Shaping an antibody against a bacterial DUF6922 protein

A tryptophan sits in a loop of a bacterial DUF6922 domain-containing protein, offering its broad ring to an antibody Fv. Other aromatic side chains and several positive charges share the site. Every structure and effect on binding below comes from a prediction model, so treat each as a plausible guess and not a measurement.

Target sequence: MKSKIPENIAPCFWSYNIEDIDLKKDKEMVITRILNYGSPERIKWLYSVYAEDDVKDVVLNPGRGKWFKKVLNFWETMLKIEIPKSKKEKAIFRLDPF

Starting antibody: VH: EVQLVESGGGLVQPGGSLRLSCAASEFTFSEIDMSWVRQAPGKGLEWVSVIFTNGSTHYADSVKGRFTISRDNSKNTLYLQMNSLRAEDTGVYYCARQRKFIFIYWGQGTLVTVSS VL: DIQMTQSPSSLSASVGDRVTITCQASQDIGPRVNWYQQKPGKAPKLLIFDVDELVTGVPSRFSASGSGTDFTFTISSLQPEDIATYYCHQFDFPIWTFGQGTRLEIK

Folding the sequences together gives this model.
């Protein structure tokens, strides 16, 4: 790709080489990062790349330990979806993981 | 338990250089993002620089072009190379381990004094 | 850059008092606020992350809340060991900004 990630978006992928990110293959990671570390401008970019259904699918199946609690609650409300409680609890970041 | 020990602080003249070290123990250093945070005497905290596990770095505007953060994973050591030092760089420099940009563990700091 | 403005800059209170410190961001930062305690001569210590999540082992008299631009840190019943400077901290990667600090003293 597709390393057409804008300069103001690229910092959200601090642990990746930008040129290695494939917006189609890495959709789950990209959506997760932007929703957790986003700003209004970054969210606008995200919706220019992905459909709302793609975003909803990611939030409904949130990665283990990948989400700040308040962020996940916010997007659950804004997207008008309901995440099963056990999935939601597993997805929330903890400072002392295990 | 996690330990972070800074060293290399001291007195230096304006325009001089200094290299700080932070020895880390009790965790897999290569898998952890690290930052430097400083505090001028009697003042608040100021983030200085971060280095991520993939090697990418970022700096506060006040130090860009003068400071270089680096790490040596074989020695579990974080470094801060400070060049073209100014009086306003005076302060205690802390290394800090972070997870998701939360500074969880801090060293005790090393004092840098930039004075004629 | 995002500015974090703490109020008050210093505060004197009696043991047992309820203490409130506020932090205001120059723009909406969402729920990405942490609170640190720094005792004299010591390194900062994380107390609260993600707006209102207490770090394990932090006494329950500490709490925080807020959203958008306005955030509040509270000590419900001040203890002598709570004498310290308190900092709010936000991150909007790649920029991390601390408030200027609130020095808390006992009357």

Antibody residues carry HC for heavy chain or LC for light chain, and unlabelled residues belong to the target. Numbering runs sequentially along each chain. Each design is built on, and compared with, the best so far, called the working design.

The first design is HC I102L + LC F93I. The isoleucine in CDR-H3 rests against target F93 and L95, and the phenylalanine in CDR-L3 against P11 and W14. Predicted binding is about the same, so the starting antibody stays. The leucine loses L95, while the new isoleucine trades W14 for C12, suggesting some latitude in these hydrophobic contacts.

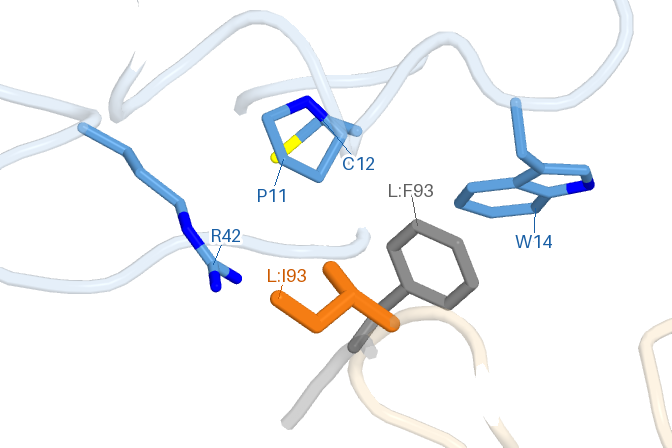
LC F93I, with the old side chain gray, the new one orange, and target P11, C12, W14 and R42 blue. Here and below, any dashes link polar atoms that lie close in one sampled model; the discussion ignores those that don't recur across predictions.

Next comes HC R99E + LC G30F. The arginine lies against target F93 and P97, and the CDR-L1 glycine has no steady contact. This is a better predicted binder and becomes the working design. The glutamate keeps target F93, and the phenylalanine reaches V71, F74 and W75. Covering that hydrophobic helical patch is a plausible source of the gain, though neither replacement is tested alone.

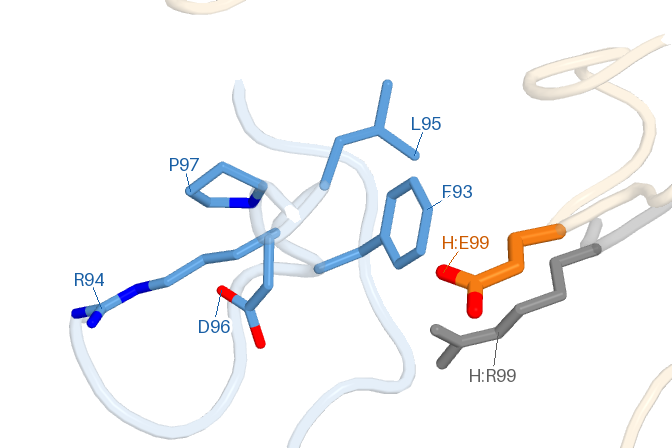
HC R99E beside the target stretch from F93 to P97.

LC F91W enlarges a CDR-L3 ring that leans on Y37. The change is computed to be neutral and is not kept. Tryptophan touches F68 as well, but the extra reach brings no evident benefit.

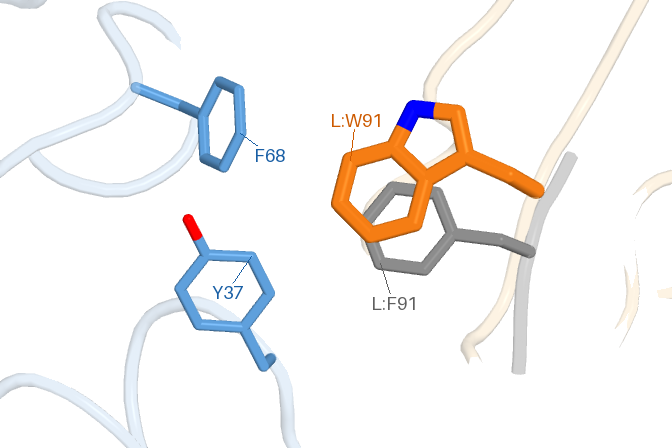
LC F91W with target Y37 and F68.

In LC R32N + LC D92H, the arginine only grazes N36 and Y37, while the aspartate forms a salt bridge with R42. The result is a poorer predicted binder and is set aside. The model cannot place it reliably. Losing the charge pair may matter, but so may losing the arginine.

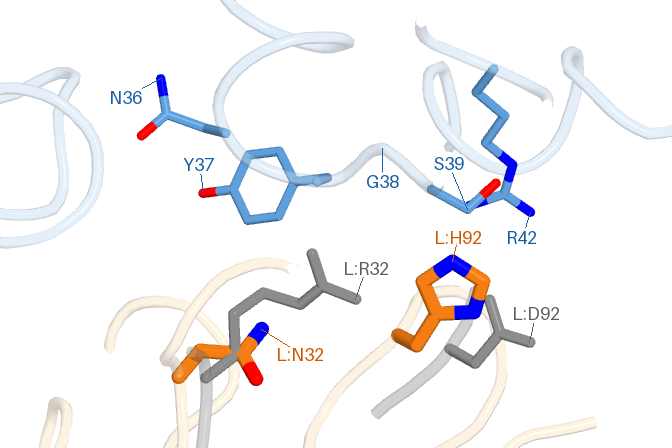
LC R32N + LC D92H near target N36, Y37, G38 and R42.

HC F101Y + HC I104V alters two CDR-H3 residues, the first touching W14 and Y37, the second L95 and F98. Predicted binding hardly moves, and the working design stands. Tyrosine contacts Y37 and F68, and valine retains L95, so these conservative replacements seem to preserve enough packing.

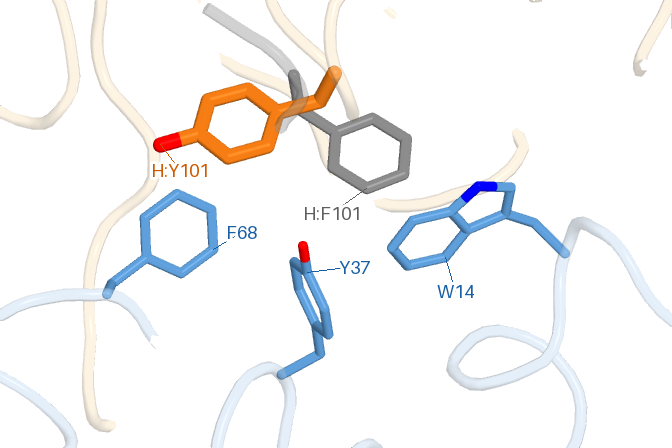
HC F101Y among target W14, Y37 and F68.

LC F30I + LC F93Y changes the ring on V71, F74 and W75 and the ring on P11 and W14. The pair makes a comparable predicted binder and is not adopted. Tyrosine keeps both partners, while isoleucine touches G38 instead of the helix. That cautions against crediting the earlier gain entirely to the helical contacts of LC F30.

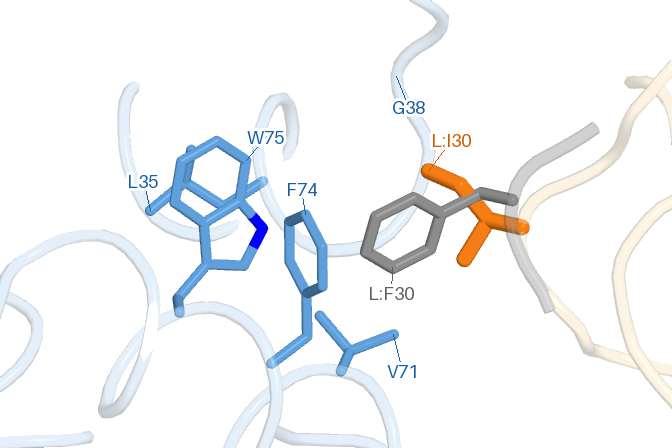
LC F30I with target G38, V71, F74 and W75.

HC F101Y + LC R32Y replaces the phenylalanine on W14 and Y37 and the arginine that brushes N36 and Y37. It is computed to be strongly unfavorable and is dropped. No dependable bound arrangement emerges. Since HC F101Y is tolerated in another pairing, suspicion falls on LC R32Y, perhaps because this spot suits a long, flexible hydrogen-bond donor.

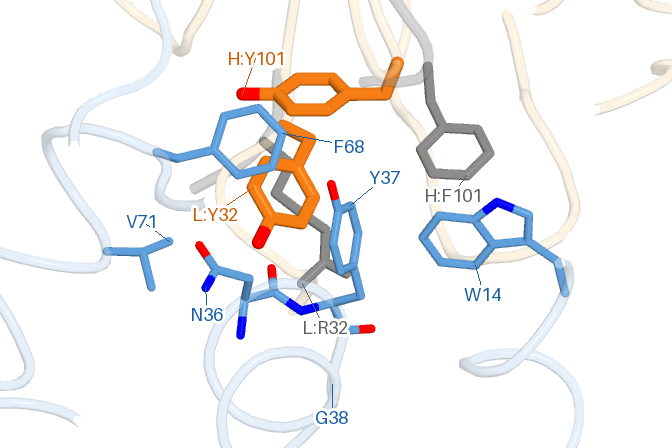
HC F101Y + LC R32Y laid onto the earlier design's pose, near target W14, N36, Y37 and F68.

HC Y105F + LC F49R changes a CDR-H3 tyrosine that meets F98 and a framework phenylalanine that meets L95. This poorer predicted binder is also left behind. Its placement is uncertain, but putting a charge against leucine seems a likelier cost than removing a hydroxyl.

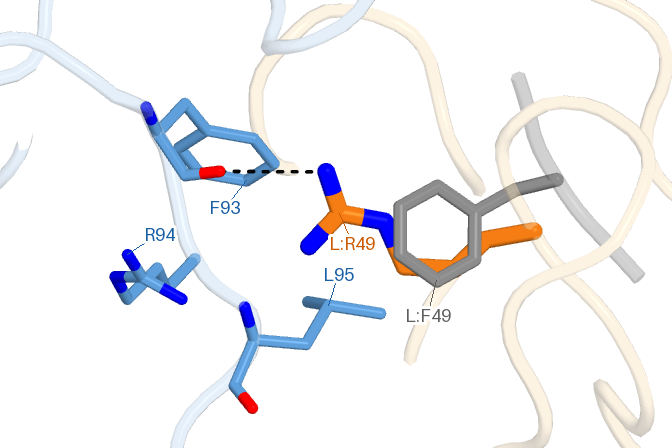
LC F49R beside target F93, R94 and L95.

In HC F52Y + HC K100M, the CDR-H2 phenylalanine sits on W14. The lysine lies along target F68 and F93 and hydrogen bonds to the G65 backbone. The pair is computed to be unfavorable and is discarded. Tyrosine keeps W14 and adds S15, while methionine keeps the packing but cannot donate the hydrogen bond. The missing amino group is a reasonable suspect, though the two effects are not separated.

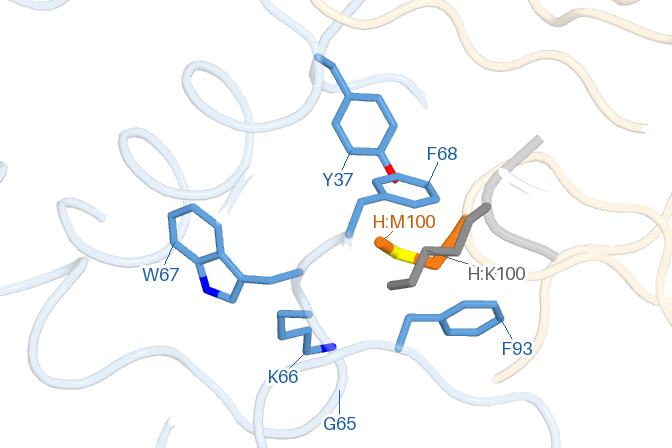
HC K100M with target G65, K66, F68 and F93.

LC V51A + LC F93L trims a CDR-L2 valine touching K70 and the ring on P11 and W14. Predicted binding stays level, so neither is retained. Alanine lets go of K70, while leucine keeps both partners and adds Y37 and a backbone hydrogen bond to R42. The losses and gains may cancel.

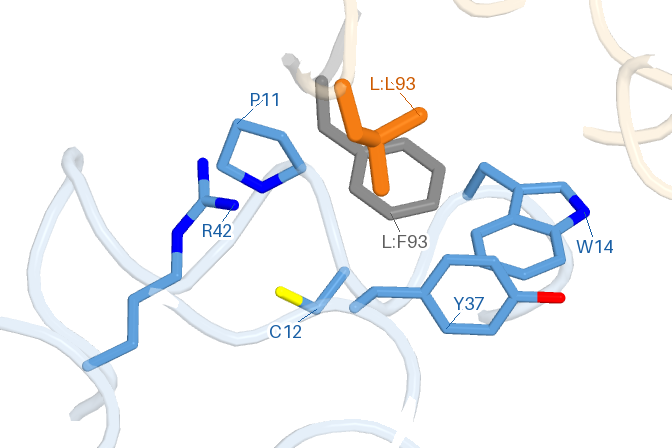
LC F93L among target P11, W14, Y37 and R42.

HC F52W puts a larger ring at the CDR-H2 position facing W14. It is an equivalent predicted binder, and the working design holds. The W14 contact persists, although HC S56 loses a hydrogen bond to that residue's backbone and LC E53 loses its salt bridge with K69. More ring area apparently adds little.

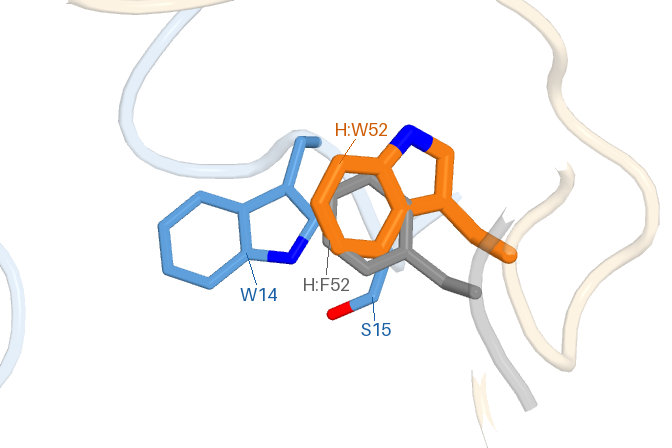
HC F52W next to target W14 and S15.

HC F52I gives the same W14 partner a branched aliphatic side chain. This too is computed to be neutral and is passed over. Isoleucine touches W14 and S15, which suggests that hydrophobic contact here need not be aromatic.

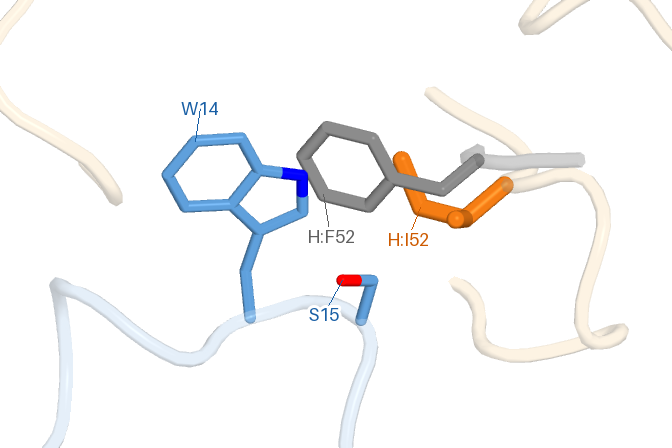
HC F52I next to target W14 and S15.

LC P31F + LC W96R changes residues in CDR-L1 and CDR-L3 that have no steady target contact in the working design. The combination is computed to be favorable, and both are carried forward. The phenylalanine lies against K70, while the arginine finds no lasting partner. Elsewhere, HC Y105 and LC D50 gain hydrogen bonds to the backbones of P97 and K69. Packing along the lysine's hydrocarbon stem may help, but so may an indirect adjustment of the loops.

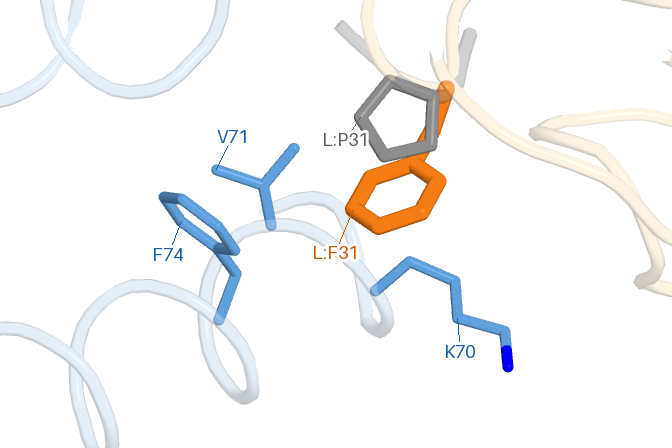
LC P31F with target K70, V71 and F74.

LC F49I + LC D52F replaces the framework ring on L95 and the CDR-L2 aspartate that pairs with K70. It is a far poorer predicted binder and is rejected. Isoleucine still touches L95 and phenylalanine touches K70, but the salt bridge and both newly gained hydrogen bonds disappear. Probably K70 needs a countercharge, though losing the framework ring could contribute.

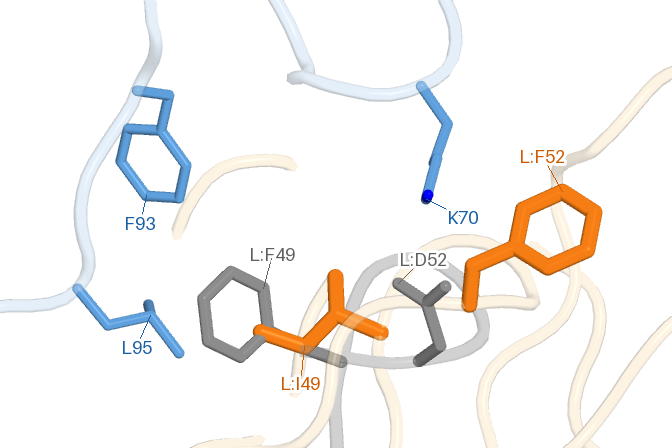
LC F49I + LC D52F with target K70, F93 and L95.

HC K100W swaps out the lysine lying along target F68 and F93. The replacement is computed to be unfavorable, so lysine stays. Tryptophan keeps those contacts and adds Y37 and K66. Together with the methionine design, this suggests that hydrophobic packing cannot stand in for a flexible chain with a charged tip.

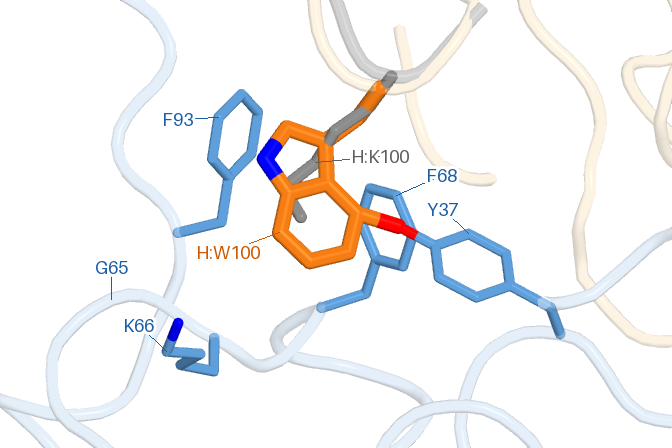
HC K100W among target Y37, K66, F68 and F93.

HC F101L removes the ring that touches W14 and Y37. It yields a better predicted binder and becomes the working design. Leucine keeps both contacts, HC K100 and LC R32 gain hydrogen bonds with Y37, and HC I102 reaches F68, although LC D50 and LC E53 lose their links to K69. The smaller side chain may let its neighbors settle closer around Y37.

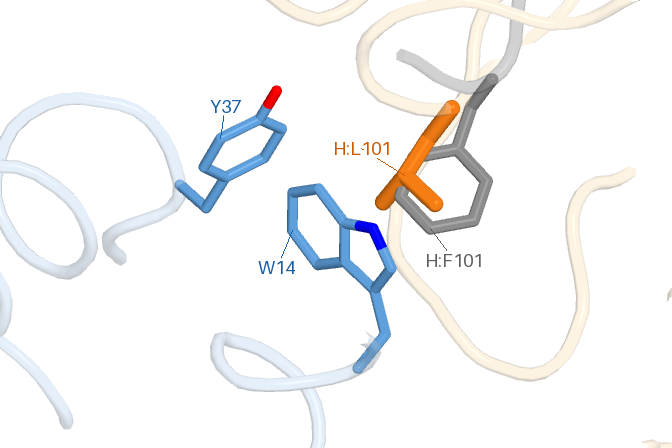
HC F101L with target W14 and Y37.

The best design overall carries HC R99E + HC F101L + LC G30F + LC P31F + LC W96R. It is a far better predicted binder than the start, with moderate confidence in its modelled interface.

Final sequence: VH: EVQLVESGGGLVQPGGSLRLSCAASEFTFSEIDMSWVRQAPGKGLEWVSVIFTNGSTHYADSVKGRFTISRDNSKNTLYLQMNSLRAEDTGVYYCARQEKLIFIYWGQGTLVTVSS VL: DIQMTQSPSSLSASVGDRVTITCQASQDIFFRVNWYQQKPGKAPKLLIFDVDELVTGVPSRFSASGSGTDFTFTISSLQPEDIATYYCHQFDFPIRTFGQGTRLEIK

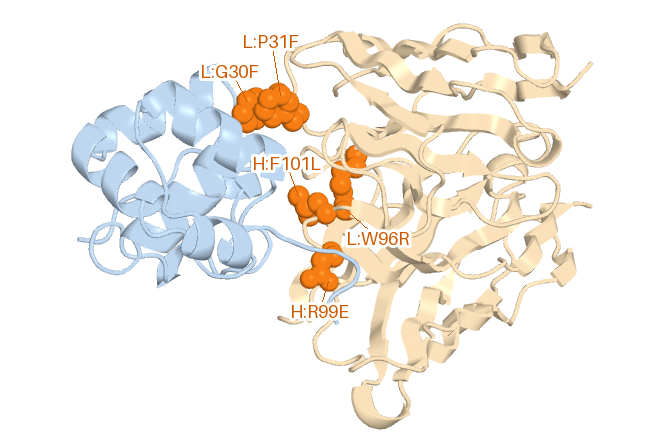
The whole final complex, with the target pale blue, the antibody pale orange, and side chains that differ from the start as orange spheres.

For this target, the predictions favor hydrophobic cover with well-placed polar partners. Around W14 and Y37, leucine is preferred to phenylalanine at HC 101, the only gain traced to a single replacement. HC 52 and LC 93 accept aromatic or aliphatic side chains, and LC 91 accepts either ring tried. Phenylalanines at LC 30 and LC 31 cover the helix around V71 and F74, though each arrives with a partner replacement, and LC F49 covers L95.

The predictions also favor keeping aspartates at LC 52 and LC 92 opposite K70 and R42, with HC K100 and LC R32 donating hydrogen bonds to the target backbone. Every design that replaces one of these four is a poorer predicted binder, although only HC K100 is changed alone. Avoid trading them for hydrophobic bulk, be wary of a charge beside L95, and do not expect a larger ring to help merely because it touches more.